The target is a phage baseplate plug family protein from Hyphomicrobiales: MQQILITDAPDQRLSVVMNGQRCTLRMRFNTLADRWFLDLAIDDAPIITGRKMVLNIDLLEPFDLGLGSLFLAAEVEGAQPGRFELPDGSVRLYHATPDEIAAA

The starting antibody Fv is numbered sequentially along each chain, with H: and L: marking its residues and the target's left unprefixed: VH: QVQLVQSGAEVKKPGASVKVSCKASGYTFTSHRINWVRQATGQGLEWMGWIDPGSGNTGYAQKFQGRVTMTRNTSISTAYMELSSLRSEDTAVYYCARRTDDPDTNAYAYWGQGTTVTVSS VL: QSVLTQPPSVSAAPGQKVTISCSGSSSNSFFSDVSWYQQLPGTAPKLLIYDNNKRPSGIPDRFSGSKSGTSATLGITGLQTGDEADYYCGTPVPFNLHKMVFGGGTKLTVL

Predicted complex (target, then binder):
Amino acid sequence: MQQILITDAPDQRLSVVMNGQRCTLRMRFNTLADRWFLDLAIDDAPIITGRKMVLNIDLLEPFDLGLGSLFLAAEVEGAQPGRFELPDGSVRLYHATPDEIAAA
Amino acid sequence: QVQLVQSGAEVKKPGASVKVSCKASGYTFTSHRINWVRQATGQGLEWMGWIDPGSGNTGYAQKFQGRVTMTRNTSISTAYMELSSLRSEDTAVYYCARRTDDPDTNAYAYWGQGTTVTVSS
Amino acid sequence: QSVLTQPPSVSAAPGQKVTISCSGSSSNSFFSDVSWYQQLPGTAPKLLIYDNNKRPSGIPDRFSGSKSGTSATLGITGLQTGDEADYYCGTPVPFNLHKMVFGGGTKLTVL
């Protein structure tokens, strides 16, 4: 299982490999909604736009992409995925491959 | 209004197989996974696995891997759970269940009425 | 063995309040959201509480939920004889959020 590291920027793009696929994640904090949103592209083709980033759910499940699971977990009791909790690591973004999910 | 209606009670001998059906109505069948949960007499709830009716993909609990097969027929909005090599400890009520309409939750809001499977010689 | 521990039984008189606990083991480093299910005798489970403390439509507000640390609690006030049932907590498994684990169940007796 891999932690995806987040910088202290309210709009950022990350290149990651998920289950052998080159992906681009964009994470944007919307101040009015008080919430992070996720965009995903696979090989520069947009697949997901505006996915609400919520704790303890598989953010990729509705799209059934074969990438495994992408999810947020609180590392500090009661932490929520706020503007600074994602960058400071009190809430972390994880990726697990299909094989890692099956072994769990 | 979401409804899950299961097939009737089954009596089987050890070593046989059973196939339980779960007919869905009141929503788009291919938009939501179907989970299977069983309950032995006087015991708790035990998750068995899920099927995604859109893709046909499945995920099974390790305990049942190799004995369970989950399938579906999208034209009649029906999911199936087949358990093979039955043993007496497989005697249980088998439920199908669906999560809430809210994609941000994992809770099971809709349950079938249950199918009693009795395994005895 | 269940990952989630519940007391096997609780009891209280009609009109009273009862709480039912659900504790994760030390091996559960994730604190996923907890759901609670009521199972009346001879019936399928019914969702009472989801996301730790939210009630589905049609569930009376005398049912409440909370979560703190590795522990979750179902509260029932104004007990009625019709509340006599088995109660289960459930939560997704860490690293496999599509898998659900349930507590061992708590039998509520209304005396």
């Amino acid at each position: 299982m891999q932690q995806i590291l987040i910088t202290d920027a309210p709009d950022q793009r990350l290149s990651v490999v998920m289950n052998g696929q080159r992906c681009t994640l964009r994470m944007r904090f919307n101040t009015l909604a008080d919430r992070w949103f996720l965009d995903l592209a696979i090989d520069d083709a947009p697949i997901i736009t505006g996915r609400k980033m919520v704790l303890n759910i598989d953010l990729l499940e509705p799209f059934d992409l074969g990438l495994g699971s992408l999810f947020l977990a609180a590392e500090v009791e009661g932490a929520q995925p706020g503007r600074f909790e994602l960058p400071d690591g009190s809430v972390r973004l994880y990726h697990a491959t299909p094989d890692e999910i099956a072994a769990a | 209004q979401v409804q899950l209606v299961q097939s009737g009670a089954e009596v089987k001998k050890p070593g046989a197989s059973v196939k339980v059906s779960c007919k869905a109505s009141g929503y788009t069948f291919t938009s939501h996974r179907i989970n299977w949960v069983r309950q032995a007499t006087g015991q708790g709830l035990e998750w068995m696995g899920w099927i995604d009716p859109g893709s046909g993909n499945t995920g099974y609990a390790q305990k049942f891997q190799g004995r369970v097969t989950m399938t579906r027929n999208t034209s009649i909005s029906t999911a199936y759970m087949e358990l093979s090599s039955l043993r007496s400890e497989d005697t249980a009520v088998y439920y199908c269940a669906r999560r809430t309409d809210d994609p941000d939750t994992n809770a099971y809001a809709y349950w079938g009425q249950g199918t009693t499977v009795t395994v005895s010689s | 063995q269940s990952v989630l521990t519940q007391p096997p039984s609780v009891s209280a008189a009609p009109g009273q309040k009862v709480t039912i606990s659900c504790s994760g083991s030390s091996s559960n480093s994730f604190f996923s959201d907890v759901s609670w299910y009521q199972q009346l005798p001879g019936t399928a489970p019914k969702l009472l509480i989801y996301d730790n403390n939210k009630r589905p439509s049609g569930i009376p507000d005398r049912f409440s939920g909370s979560k703190s640390g590795t522990s979750a609690t179902l509260g029932i006030t104004g007990l009625q004889t019709g509340d006599e049932a088995d109660y289960y907590c459930g939560t997704p498994v860490p690293f496999n959020l599509h898998k659900m684990v349930f507590g061992g169940g708590t039998k509520l007796t209304v005396l």

All structures and binding effects here are computed estimates that await experimental confirmation.

Would H:N106A be considered an affinity-maturing change? No, it is predicted to erode affinity severely. In the starting design, which is the first baseline, H:Asn106 in CDR-H3 hydrogen-bonds to the backbone of target Asn56. Alanine has no amide to make that bond, and the variant cannot be placed reliably on the target, suggesting that the bond helps anchor the loop.

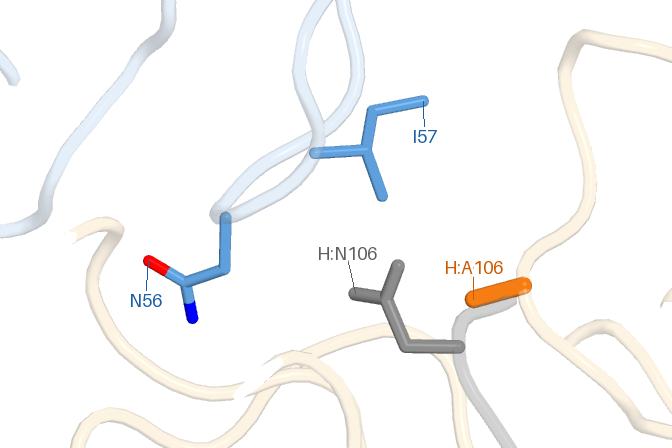
H:N106A is shown near Asn56 and Ile57, with the old side chain gray, the new one orange and target residues blue. The close-ups each come from a single predicted structure, whose polar contacts are dashed; the description keeps to bonds found in a majority of the models.

Is binding to the target diminished in the L:N96L variant? Yes, predicted binding is greatly diminished. L:Asn96 in CDR-L3 rests against Ile101 on a target helix. Leucine might seem a natural partner for isoleucine, yet no dependable binding pose emerges. The contact alone does not explain this; asparagine may support the loop's shape.

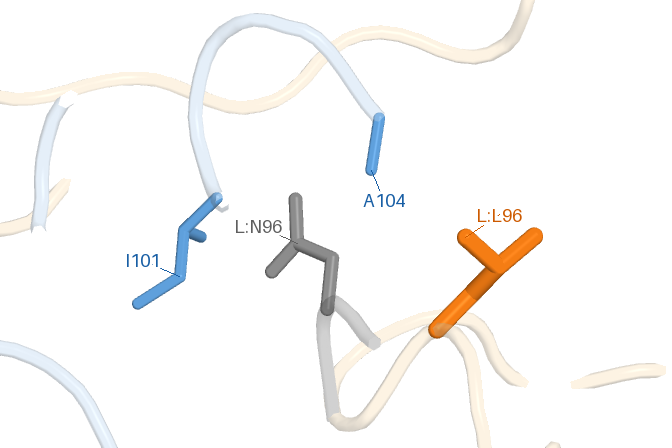
L:N96L is shown with target Ile101 and Ala104.

What effect does L:F95Y have on affinity for the target? None is discernible in the prediction, so the baseline stays. Either aromatic ring at this CDR-L3 position lies against target Met1, and the added hydroxyl finds no partner in this pose. Nearby, L:Phe30 loses its contact with Ala73 at little apparent cost.

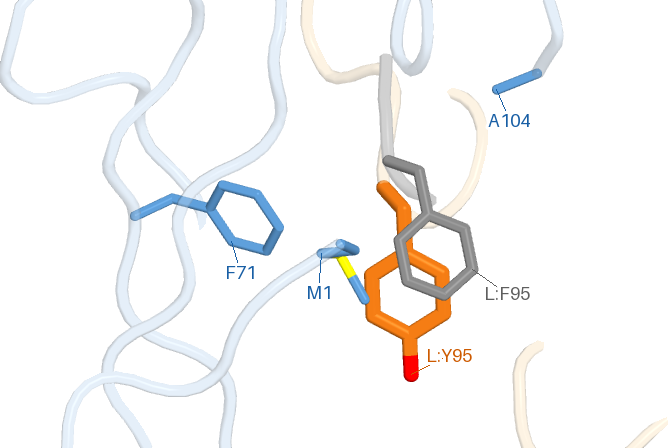
L:F95Y is shown with target Met1, Phe71 and Ala104.

How does H:R99H look for binding? Poor; predicted binding deteriorates sharply. H:Arg99 in CDR-H3 forms a salt bridge with Glu61 on a target helix. Histidine is shorter and mostly uncharged, so it probably cannot maintain that pairing, and the variant's placement becomes uncertain.

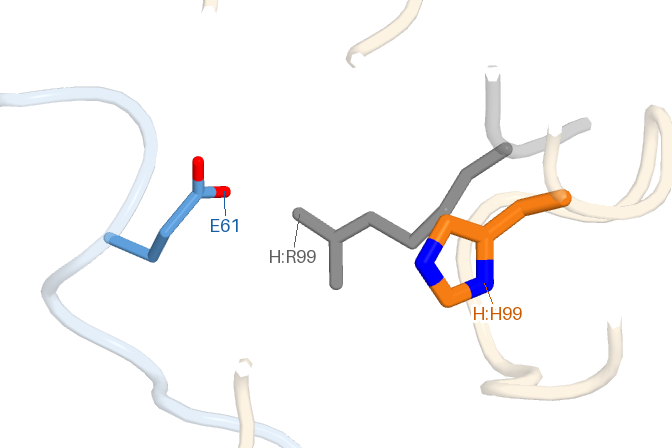
H:R99H is shown with target Glu61.

How would you characterise the binding outcome of H:D104Y? Binding is predicted to be impaired. H:Asp104 in CDR-H3 forms salt bridges with target Arg51 and Lys52 and sits against Val54. Tyrosine offers this basic stretch of strand a bulky, neutral ring, which may explain why no convincing complex is found.

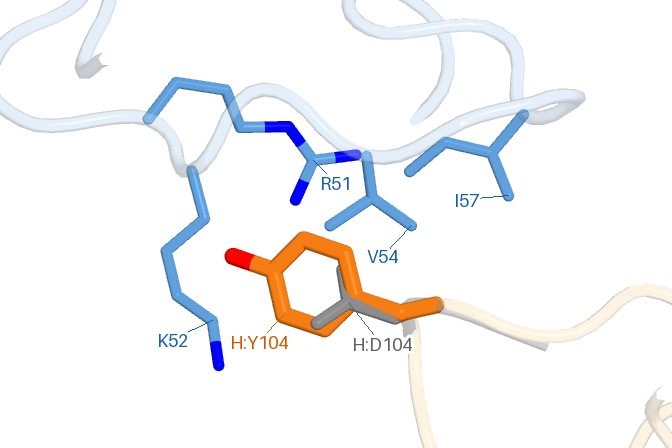
H:D104Y is shown with target Arg51, Lys52, Val54 and Ile57.

Does L:S32A reduce the binder's affinity for the target? No, computed affinity seems steady. L:Ser32 in CDR-L1 sits against target Asn56, which alanine only grazes. The serine hydroxyl appears to contribute little in this pose, but removing it brings no advantage, and serine stays.

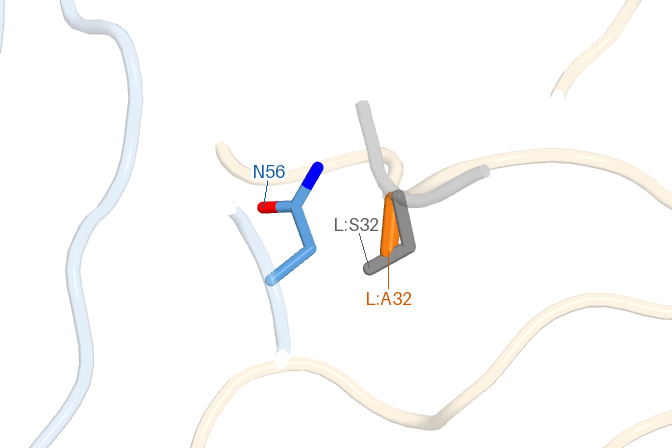
L:S32A is shown with target Asn56.

Would H:S31D, H:N57K and L:F30Y together mature affinity? No, they erode predicted affinity badly, leaving the binding pose unresolved. In the baseline, H:Ser31 in CDR-H1 has no lasting target contact, H:Asn57 in CDR-H2 hydrogen-bonds to Asp64, and L:Phe30 in CDR-L1 lies against Phe71 and Ala73. A hydroxyl on that nonpolar patch could be costly, as could either new charge, but no single mutation can be blamed.

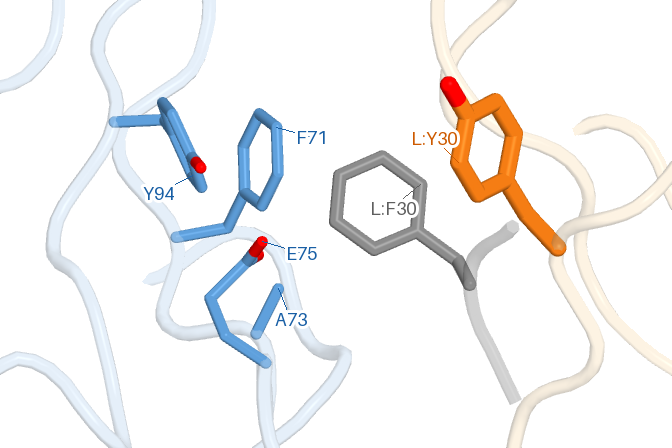
L:F30Y is shown near target Phe71, Ala73, Glu75 and Tyr94, with the variant laid onto the earlier pose.

Is binding diminished in the H:N57H variant? No, it is predicted to be about the same. Histidine preserves the CDR-H2 hydrogen bond to target Asp64 and adds some packing against it. Its ring nitrogen seems an adequate substitute for the amide, but without a clear gain the baseline keeps asparagine.

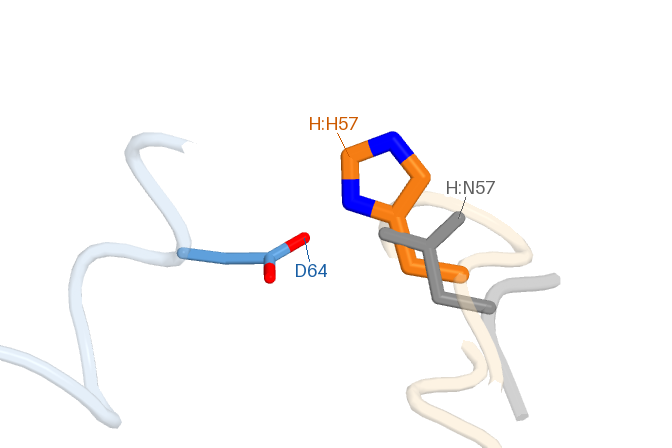
H:N57H is shown with target Asp64.

What is the combined effect of H:R33H, H:R99K and H:N106F on affinity? Predicted affinity decreases steeply, and no trustworthy pose remains. H:Arg33 in CDR-H1 and H:Arg99 both pair with target Glu61, while H:Asn106 holds the Asn56 backbone. Histidine largely gives up the charge, lysine shortens the reach, and phenylalanine cannot make the hydrogen bond. Any of these could contribute.

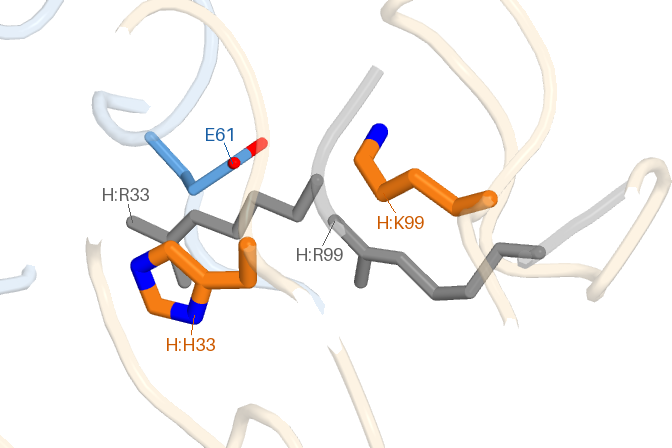
H:R33H and H:R99K are shown with target Glu61.

How does H:D52R look for binding? Promising: predicted binding improves, and this variant becomes the baseline. H:Asp52 in CDR-H2 holds a negative charge close to target Asp64. Arginine instead forms salt bridges with Glu61 and Asp64, packs against both and hydrogen-bonds to the Glu61 backbone. The backbone of H:Pro103 also gains a hydrogen bond to Arg51. Turning repulsion into attraction at this acidic patch is the likely benefit.

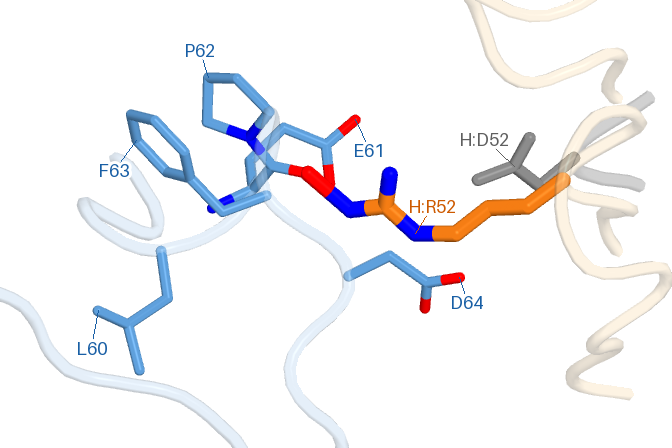
H:D52R is shown with the target stretch from Leu60 to Asp64.

How would you characterise the binding outcome of L:D33Y? Modelled binding is impaired. L:Asp33 in CDR-L1 only brushes target Leu55 and Asn56, and tyrosine merely extends that light contact to Val54. Meanwhile, H:Asn106 loses its hydrogen bond to the Asn56 backbone. The larger ring may disturb this neighbouring anchor while supplying little of its own.

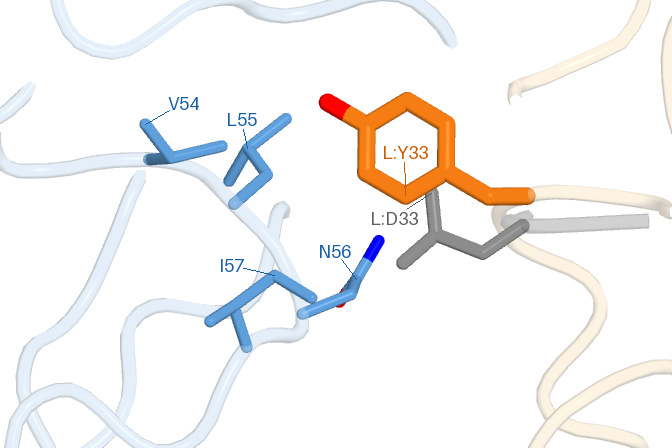
L:D33Y is shown with target Val54, Leu55, Asn56 and Ile57.

Does H:R33W reduce the binder's affinity? Yes, computed affinity seems to decrease greatly. H:Arg33 both lies against target Glu61 and forms a salt bridge with it. Tryptophan offers a broad surface but no charge, and the variant has no well-defined pose. The position appears to need a flexible, positive side chain.

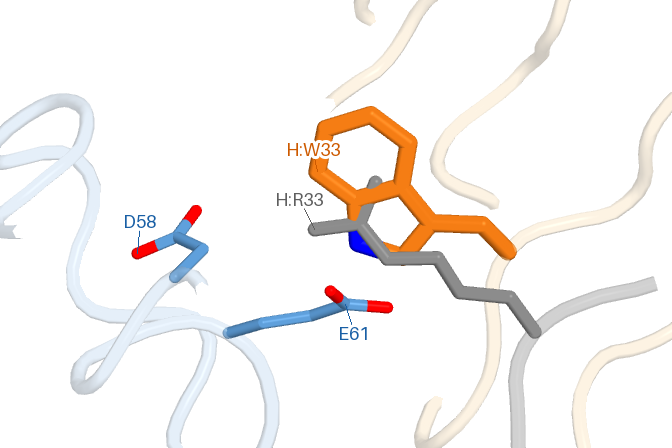
H:R33W is shown with target Asp58 and Glu61.

Would H:R33K, L:F95Y and L:L97V be considered an affinity-maturing combination? Yes, it is predicted to mature affinity, and all three mutations enter the baseline. H:Lys33 retains the Glu61 salt bridge. The pose shifts, and where L:Phe95 meets Met1 and Phe71, L:Tyr95 lies against Ala73, Glu75 and Tyr94 and hydrogen-bonds to Glu75. Also in CDR-L3, L:Val97 keeps leucine's contacts with Asn56, Ile57 and Phe71 and adds Asp58.

Elsewhere, L:Ser32 gains a hydrogen bond to the Leu55 backbone, while some packing is lost, including that of L:Asn96 against Ile101. Since L:F95Y alone is neutral in the starting design, the smaller valine may let tyrosine reach a new partner, though the individual contributions are not separated here.

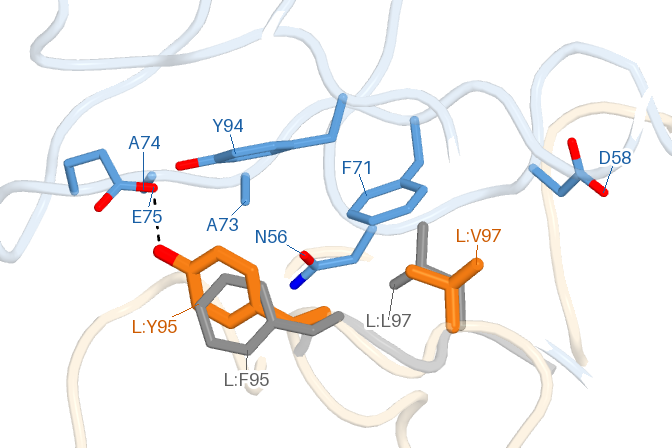
L:F95Y and L:L97V are shown near target Asn56, Asp58, Phe71, Ala73, Glu75 and Tyr94, with the old binder laid onto the new pose.

Is binding diminished in the L:Y95I variant? Yes, predicted binding is much diminished. Isoleucine gives up tyrosine's hydrogen bond to Glu75 and its packing around Ala73 and Tyr94, touching Met1 and Ala104 instead. The pose shifts, and L:Ser32 loses its bond to Leu55. A short, branched side chain apparently cannot replace the aromatic ring, despite some new packing elsewhere.

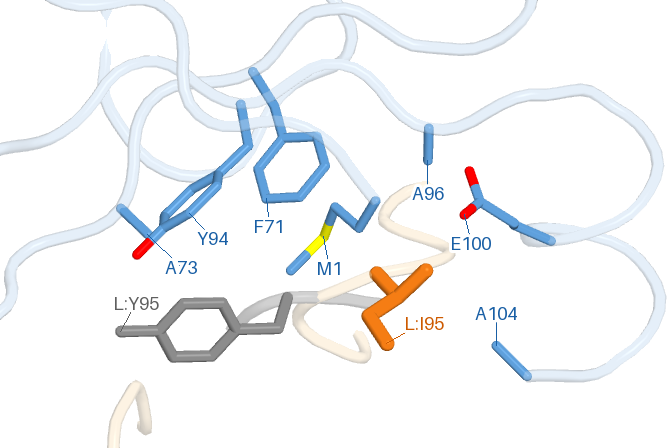
L:Y95I is shown with target residues including Met1, Phe71, Ala73, Tyr94 and Ala104.

What effect do H:K33R, L:V93G and L:Y95I together have on affinity? Predicted affinity decreases. Arginine preserves the Glu61 salt bridge, and neither L:Val93 nor its replacement in CDR-L3 has a lasting target contact. L:Ile95 again trades tyrosine's contacts for Met1 and Ala104 in a shifted pose. Its cost when tested alone makes it the likeliest cause, and a new backbone hydrogen bond between L:Ser29 and Ala74 seems insufficient to compensate.

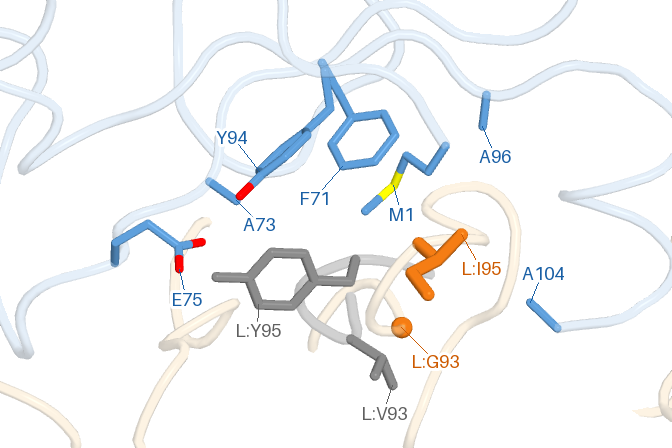
L:Y95I and L:V93G are shown with target residues including Met1, Ala73, Glu75, Tyr94 and Ala104.

How does H:K33R alone look for binding? Promising: modelled binding improves, and arginine returns to the baseline. Both side chains lie against Glu61 and form a salt bridge with it. L:Tyr95 gains contact with Met1, while the L:Ser32 bond to Leu55 and the L:His98 contact with Ile101 disappear. These changes do not clearly explain the gain, though arginine's broader charged group may suit Glu61 better. The result suggests that the earlier benefit of the variant containing H:R33K comes from its light-chain mutations.

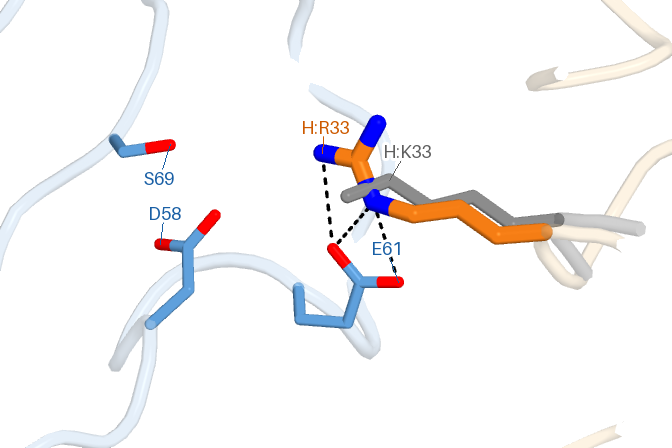
H:K33R is shown with target Asp58, Glu61 and Ser69.

How would you characterise the binding outcome of H:D104E, H:T105L and L:P94Q? Predicted binding is severely impaired. H:Glu104 keeps the salt bridge to Lys52 and meets Ile57, but lacks aspartate's bridge to Arg51. Next door, H:Leu105 only skims Ile57, as threonine does, and H:Asn106 loses its packing there. In CDR-L3, L:Gln94 replaces proline's faint contact with Asn56 with a hydrogen bond to the Ala74 backbone. The longer acid or the loss of proline's rigidity could be responsible, but neither is tested alone.

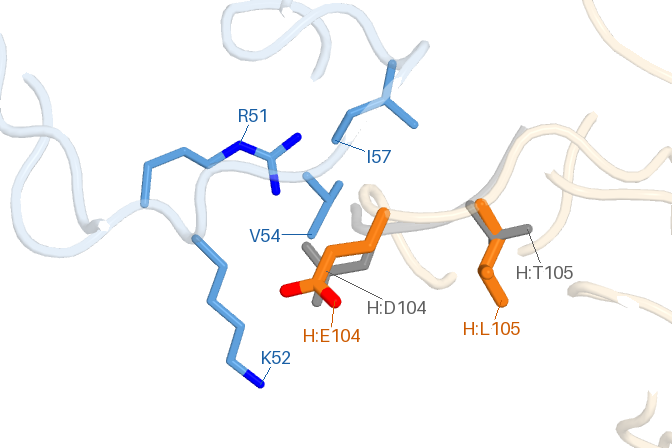
H:D104E and H:T105L are shown with target Arg51, Lys52, Val54 and Ile57.

Do H:W50L, H:D104A and L:F31I reduce the binder's affinity? Yes, computed affinity seems to decrease. H:Trp50 in CDR-H2 rests against target Ile101, a contact leucine does not keep. H:Ala104 forfeits the salt bridges to Arg51 and Lys52, while neither L:Phe31 nor L:Ile31 in CDR-L1 steadily engages the target. The H:Arg52 bridge to Glu61 and the H:Pro103 bond to Arg51 also vanish. The heavy-chain mutations are the more plausible causes, though their shares are unknown.

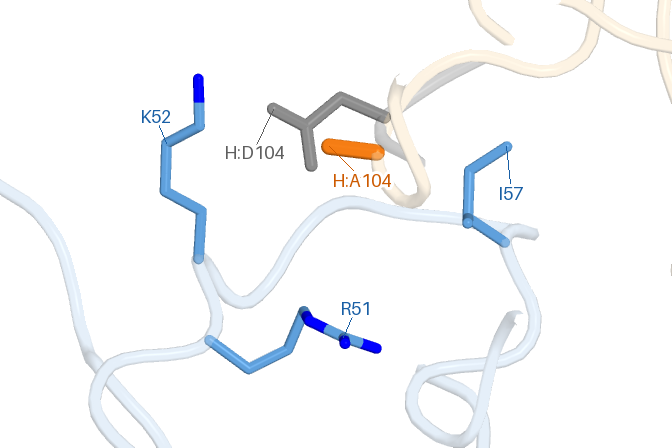
H:D104A is shown with target Arg51, Lys52 and Ile57.

The best design overall carries H:D52R, L:F95Y and L:L97V, has a confidently modelled interface, and is predicted to bind far better than the start: VH: QVQLVQSGAEVKKPGASVKVSCKASGYTFTSHRINWVRQATGQGLEWMGWIRPGSGNTGYAQKFQGRVTMTRNTSISTAYMELSSLRSEDTAVYYCARRTDDPDTNAYAYWGQGTTVTVSS VL: QSVLTQPPSVSAAPGQKVTISCSGSSSNSFFSDVSWYQQLPGTAPKLLIYDNNKRPSGIPDRFSGSKSGTSATLGITGLQTGDEADYYCGTPVPYNVHKMVFGGGTKLTVL

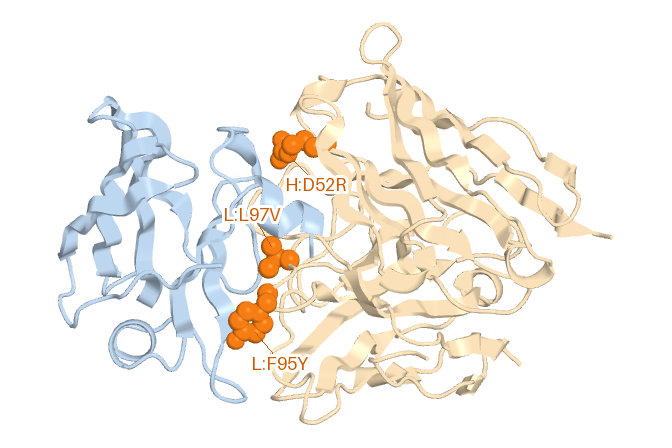
The whole final complex is shown with the target pale blue, the binder pale orange and side chains that differ from the start as orange spheres.

The predictions favor long, positive side chains around target Glu61 and Asp64, supplied by H:Arg33, H:Arg52 and H:Arg99, and a short acid, H:Asp104, facing Arg51 and Lys52. They also favor the amide of H:Asn106 against the Asn56 backbone. In CDR-L3, the preferred pairing is aromatic L:Tyr95, which reaches Glu75 and Tyr94, with compact L:Val97 against Phe71. L:His98 adds hydrogen bonds to Asp58 and Ser69, and H:Trp50 covers Ile101, although neither is tested alone.

H:Asn57 and L:Ser32 each tolerate a modest substitution in the starting pose. The predictions argue against placing an acid beside Asp64, removing the charges that pair with the target, or introducing isoleucine at L:95, leucine at L:96 or tyrosine at L:33.